Mutations in a minibinder against the Tol-Pal system-associated acyl-CoA thioesterase

The binder covered an exposed β-strand edge on its target, the Tol-Pal system-associated acyl-CoA thioesterase of Gammaproteobacteria, together with the loop after that strand and a neighbouring tyrosine-rich patch at the start of a helix. A 92-residue minibinder, it paired its own first strand with that edge and laid its first two helices over the adjoining surface. All structures and mutational effects described here were computed, not measured.

Target sequence: MSVFQFPVRVYIEDTDAGGIVYYVNYLKFIERARTECFRALGFDKAAIFDDALMFVVSGMTVKYLHAAKLDDELVVTATVTTVARVRLEFEQDIYRDGTKLFTAKVQVACVDRVSHKPKRIPETLLTALAESSEKGS

Starting binder sequence: GIKDIIKITRQMIREAKAYLAGDPEIQKIINGLVPNGQPIKITMSPKDEDDEDDEPELEVTISPKDGGLEKSVKKALKQLKKLLKLLEKRAQ

Folding the sequences together gives this model.
Amino acid sequence: MSVFQFPVRVYIEDTDAGGIVYYVNYLKFIERARTECFRALGFDKAAIFDDALMFVVSGMTVKYLHAAKLDDELVVTATVTTVARVRLEFEQDIYRDGTKLFTAKVQVACVDRVSHKPKRIPETLLTALAESSEKGS
Amino acid sequence: GIKDIIKITRQMIREAKAYLAGDPEIQKIINGLVPNGQPIKITMSPKDEDDEDDEPELEVTISPKDGGLEKSVKKALKQLKKLLKLLEKRAQ
């Protein structure tokens, strides 16, 4: 079964003076992975932002397991585990050489770009998510 | 490992203190983590997820609800200091 994966190399600007990645940068890495996951399904933020919607984080639970370090080659995963009318849940992990460094459960809401009120996830995206999940199973 | 979690916990403590002291770059970063007042829950554990499940787990929620983000960061700082002492004892 395949899971969406996004490679990240750790650069000096990602790390503190002690040589480990700043804890907030893990959140940036998983955000990039979610963006690229949507892009792979045909939905990038520029196209969505132009007209009607945006996806915003409405909650997140994270766990730090190991520290990522300068020059690490990381793999960031993104799996949609729950799909609702106006919300998605992602499960996302970060690996180094097969070892999990970080895990997150991310609640994402679909909202109108201007009013920020809940908006239905487009049917084309729901179909794409369902097809991706079936091939992965 | 526990040594890495200690380092990350120390980072969090340093940045929580800088936030409360008004450091503009840290305030920008932390405010960006909780856009529109939505909470982020951070769970800290000294063990991997595959280890025994009886280990203590510290949960920190960062939310601007009820007194704003500053109050949430103050609470988180207290919990992080407690976690750091526990982790350092276990690393001995």

Each mutant was built on and compared with the reference, the best design up to that point. Only mutants that improved on it were carried forward.

1. With E57I, predicted binding stayed about where it was. Binder Glu57, in a loop, had formed a salt bridge with target Lys63, whereas isoleucine made no lasting contact. The bridge apparently contributed little, as is common for ion pairs that compete with water.

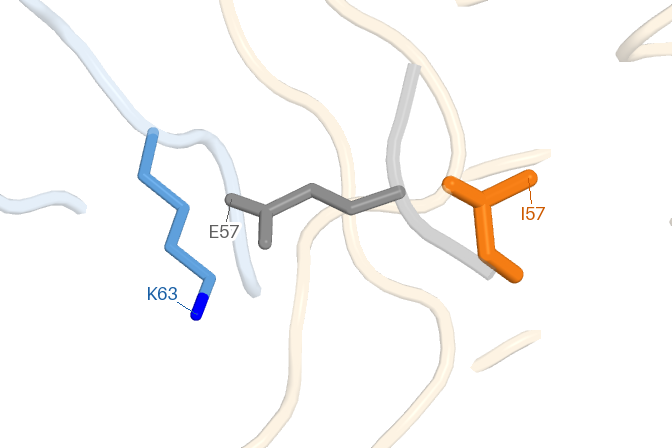
E57I beside target Lys63, with the old side chain in gray, the new one in orange and the target residue in blue. Throughout, dashed lines are the polar contacts of just the one model drawn; a bond that most other predictions lack is treated as absent in the text.

2. The L33D+P39S mutant lost predicted affinity. Leu33, in the binder's second helix, had rested against target Leu27, and aspartate gave up that contact. Binder loop position 39 only grazed the target strand as either proline or serine. Replacing a hydrophobic contact with a charge seemed the likelier cost, although the mutations were not separated.

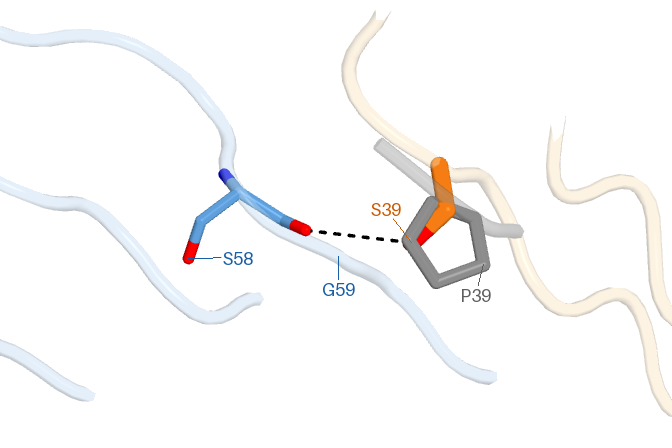
P39S with target Ser58 and Gly59.

3. Next came K7L, which tended to leave modelled binding alone. At this position in the binder's first helix, both residues lay against target Ile20. The methylenes of lysine probably already supplied much of the nonpolar surface that leucine offered.

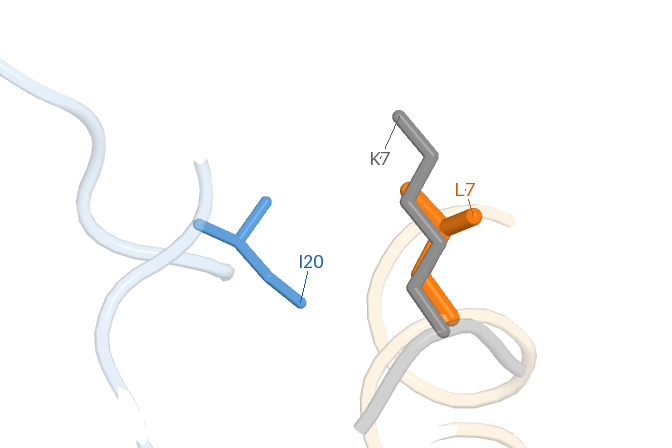
K7L with target Ile20.

4. Mutant M44L, assessed against the target, showed a gain in predicted affinity and became the reference. Like methionine, leucine in the binder's first strand sat against target Tyr64. Around it, binder Thr43 gained a backbone hydrogen bond with that tyrosine, while binder Leu33 and Ile40 picked up packing against target Tyr23 and Val62, respectively. The branched, less flexible side chain may have seated the strand more snugly.

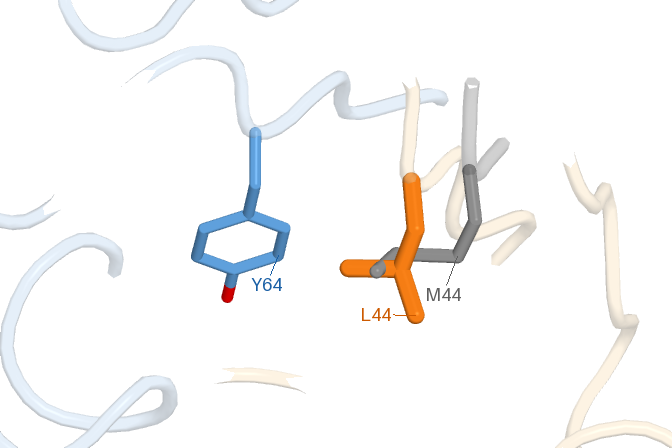
M44L with target Tyr64.

5. In the modelled complex, I40V bound less favorably than the reference. Ile40, on the binder's pairing strand, had reached target Leu27, Met60 and Val62, but valine kept only Met60. Being a carbon shorter, it presumably left this hydrophobic patch underfilled in this background.

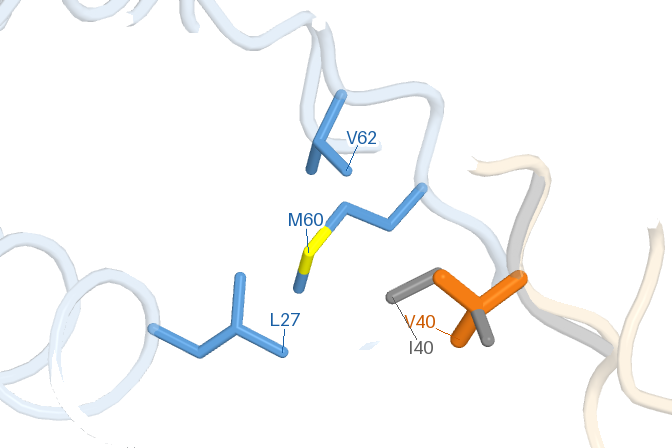
I40V with target Leu27, Met60 and Val62.

6. For M12F, computed binding held roughly level. Phenylalanine in the first helix met target Tyr23 and Tyr64, as methionine had, although binder Gln11 and Leu33 lost their packing against target Tyr23 and Val24, respectively. The site seemed to accommodate a ring without rewarding it.

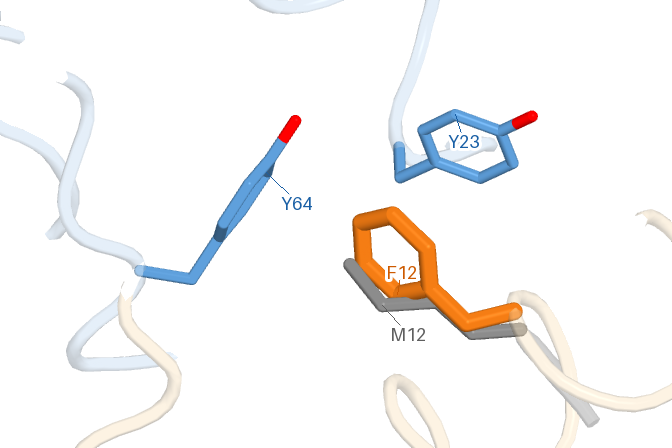
M12F with target Tyr23 and Tyr64.

7. The K41F+S45T mutant lost a great deal of predicted affinity. Binder Lys41 had made backbone hydrogen bonds with target Met60 and Val62 and leaned on Thr61, while binder Ser45 had paired with target Tyr64 and touched Lys63. Neither replacement held a stable contact, and the binder shifted on the target. Both new residues normally suit strands, so the trouble may have been added bulk, at either position or both.

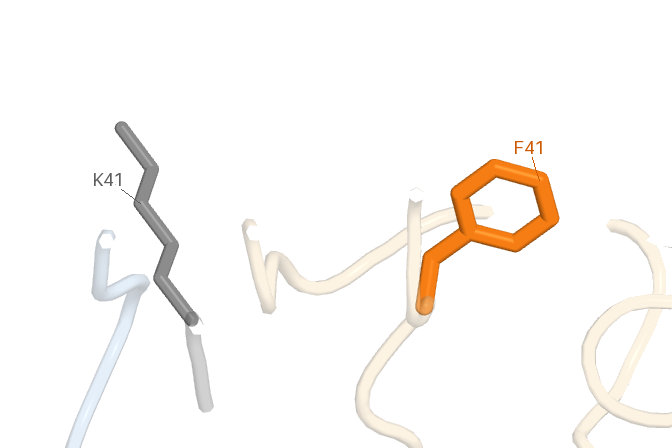
K41F, with the old binder laid onto the new pose and no target residue near enough to be drawn.

8. Then came D4S+K7L, which improved modelled binding and became the reference. In the first helix, serine preserved aspartate's packing against target His66 and Ala67 and its hydrogen bond to the Ala67 backbone, and Leu7 stayed on target Ile20. The salt bridge from binder Glu57 to target Lys63 also reappeared. K7L alone had been neutral in an earlier background, hinting at D4S or the combination, but the nearly unchanged contacts did not explain the gain.

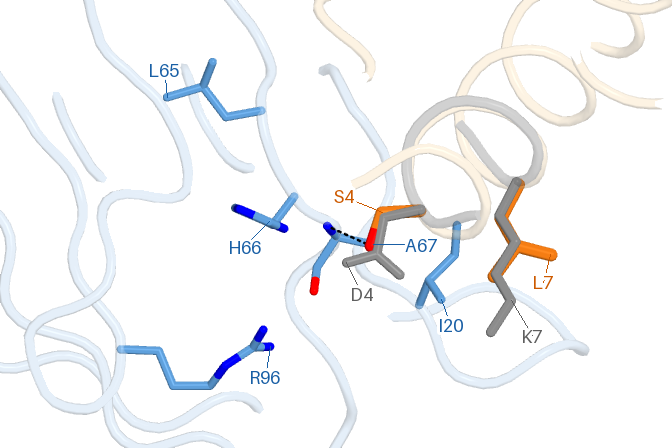
D4S+K7L with target Ile20, Leu65, His66, Ala67 and Arg96.

9. Mutant M12F+S45L showed a large loss in computed affinity. The binder could no longer be placed reliably, so there were no new contacts to interpret. Because M12F had been tolerated earlier, suspicion fell on Leu45, which may have crowded the spot where serine had paired with target Tyr64. A joint effect remained possible.

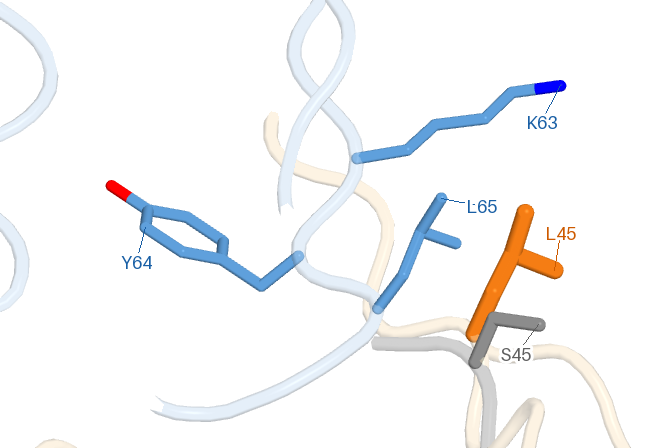
S45L with target Lys63, Tyr64 and Leu65.

10. Modelled with the target, E49Y bound less favorably than the reference. Glu49, in a binder loop, had no persistent partner on the target, and tyrosine merely brushed target Lys100. The contacts offered no clear reason for the decline.

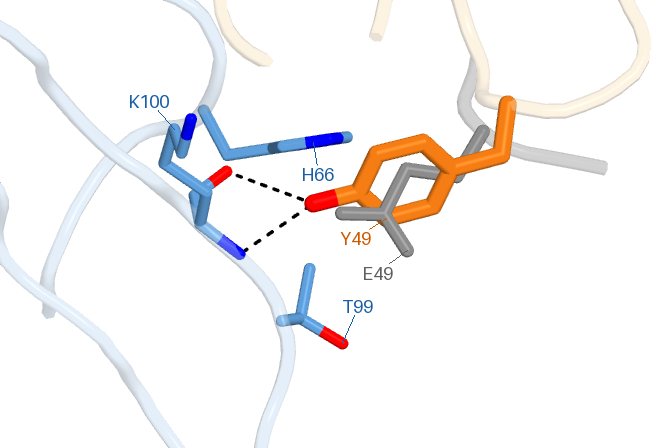
E49Y with target His66, Thr99 and Lys100.

11. With S4E+T43Q, predicted binding fell sharply. Binder Glu4 hydrogen-bonded to target His66 in place of serine's bond to the Ala67 backbone, and binder position 43 stayed paired with target Val62 but let go of Tyr64. Binder Gly1, Glu15 and Ile40 also lost interactions with target Leu65, Tyr23 and Met60, respectively. The disturbance thus spread across both helix and strand, and this mutant alone could not show which mutation began it.

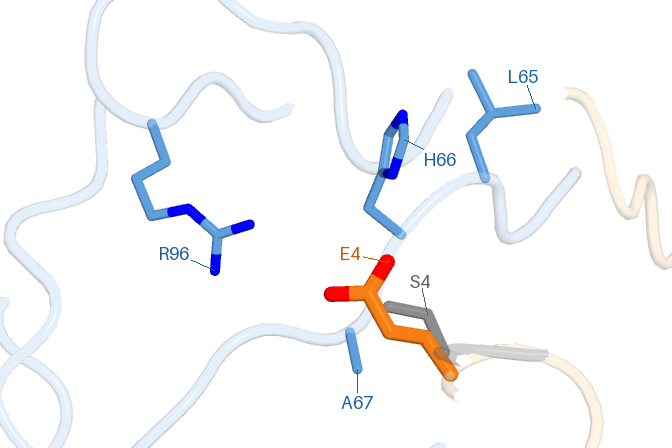
S4E with target Leu65, His66, Ala67 and Arg96.

12. The E15D mutant gained predicted affinity and became the reference. Glu15, in the binder's first helix, had engaged only target Tyr23, whereas aspartate hydrogen-bonded to and packed against both Tyr22 and Tyr23. Binder Gln11 added packing against target Asp16 and Ile20, as did binder Ile29 against target Tyr22. The shorter side chain probably placed its carboxylate better for the tyrosines and let the helices settle closer.

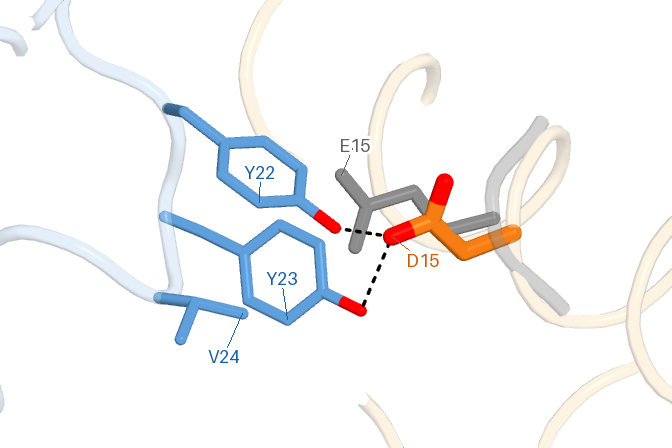
E15D with target Tyr22, Tyr23 and Val24.

13. Next was R14N+E57R, which made little difference to modelled binding. Asparagine removed the salt bridge from Arg14, in the binder's first helix, to target Asp16, and Arg57 brought a like charge near target Lys63. Meanwhile binder Asp48 formed a salt bridge with that lysine and touched target Leu65. Either this compensated or the original ion pairs mattered little.

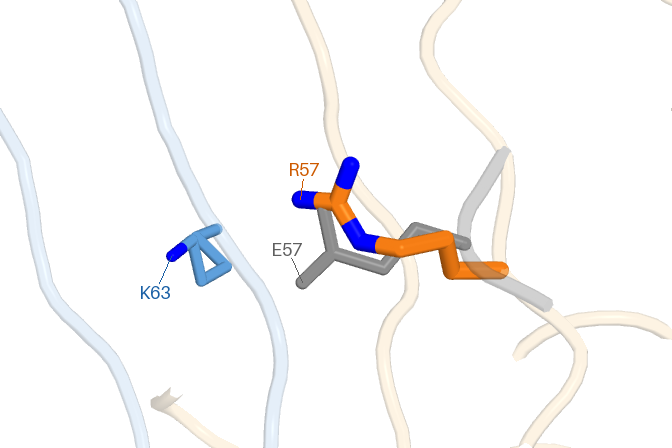
E57R with target Lys63.

14. Mutant G1Y+E57D registered a loss in predicted affinity. The binder's N-terminal glycine had used its backbone to hydrogen-bond with target Leu65 and His66, while tyrosine only lay against His66. Binder Asp57 retained the salt bridge to target Lys63. The lost terminal bonds were therefore the more plausible cause, though G1Y was not tested alone.

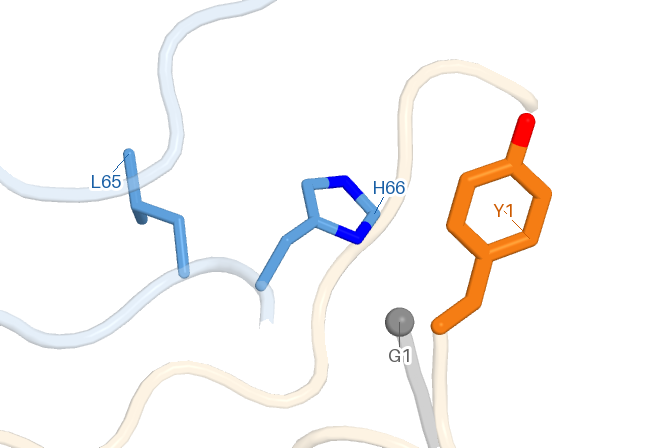
G1Y with target Leu65 and His66.

15. In the computed complex, I5V+K41T bound far less favorably than the reference. Ile5, in the binder's first helix, had covered target Tyr64 and Leu65, and valine held neither. Binder Thr41 only skimmed the target strand, without lysine's backbone pairing, and the binder moved out of its previous position. Weakening helix and strand anchors together may have dislodged it, but their shares could not be separated.

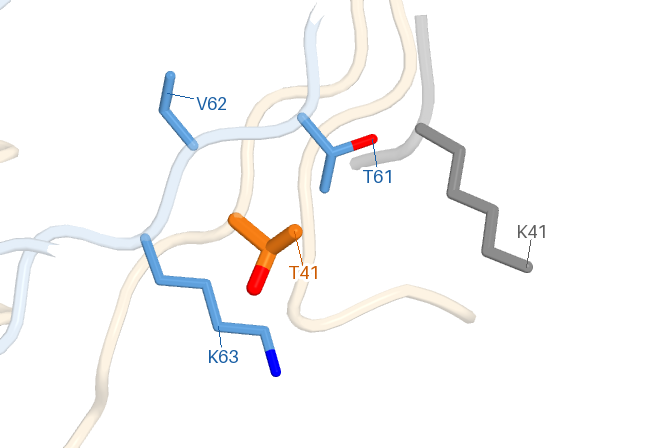
K41T with target Thr61, Val62 and Lys63, the old binder laid onto the new pose.

16. For D15Y, predicted binding went down. The new ring packed against target Tyr22, Tyr23 and Val24 but made none of aspartate's hydrogen bonds, and binder Ile29 lost touch with target Tyr22. Aromatic as this patch was, it appeared to prefer a compact hydrogen-bond acceptor to another ring.

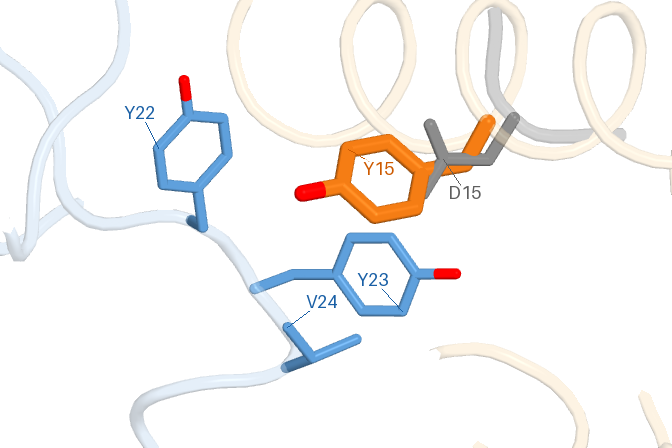
D15Y with target Tyr22, Tyr23 and Val24.

17. The I40V mutant, made on the current reference, roughly kept its predicted affinity. Valine again retained target Met60 and lost Val62. This time, however, isoleucine had no contact with target Leu27 to give up, which may explain why shortening it cost less than in mutant 5.

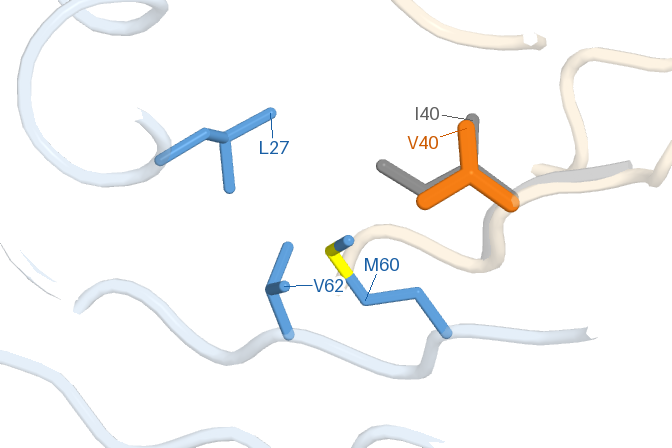
I40V with target Leu27, Met60 and Val62.

18. Then came T43Q, which left computed binding about the same. Glutamine maintained the binder strand's backbone bonds with target Val62 and Tyr64 and its packing against Lys63, although binder Glu57 lost its salt bridge. This tolerance suggested that the damage in mutant 11 came from S4E or the combination, with the caveat that the reference had since changed.

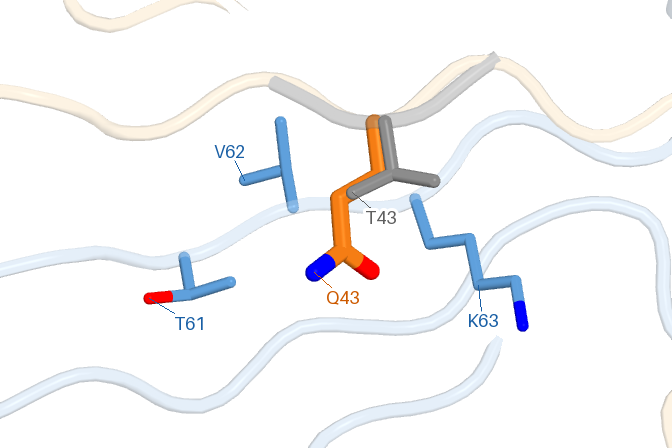
T43Q with target Thr61, Val62 and Lys63.

The best design overall was mutant 12, which carried D4S+K7L+E15D+M44L. It was predicted to bind far better than the starting design, and its interface was modelled with confidence.

Final binder sequence: GIKSIILITRQMIRDAKAYLAGDPEIQKIINGLVPNGQPIKITLSPKDEDDEDDEPELEVTISPKDGGLEKSVKKALKQLKKLLKLLEKRAQ

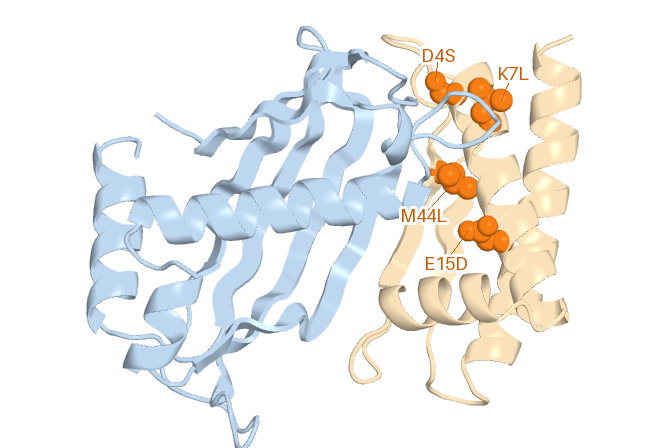
The whole final complex, with the target in pale blue, the binder in pale orange and the side chains of D4S+K7L+E15D+M44L as orange spheres.

The predictions favored a binder whose positions 41, 43 and 45 paired through the backbone with target Met60, Val62 and Tyr64. Hydrophobic side chains at binder positions 40, 42 and 44 backed this pairing, with leucine preferred to methionine at 44 and isoleucine safer than valine at 40. Lys41 and the small Ser45 were best left alone, since every mutant that altered either fared far worse, though always with a second mutation present.

Elsewhere on the binder, the predictions favored Gly1 and a small polar residue at 4 against the target loop from Leu65 to Ala67, with nonpolar side chains at 5, 8, 12, 29 and 33 covering the target's tyrosines and their neighbours. Gln11 and a short carboxylate at 15 supplied hydrogen bonds around target Tyr22 and Tyr23. Binder positions 7, 12, 43 and 57 allowed some latitude, and individual salt bridges seemed dispensable. The changes to avoid were tyrosine at 15 or 49 and, on the weaker evidence of double mutants, bulk at 1 or 45, glutamate at 4, a shorter side chain at 5 and aspartate at 33.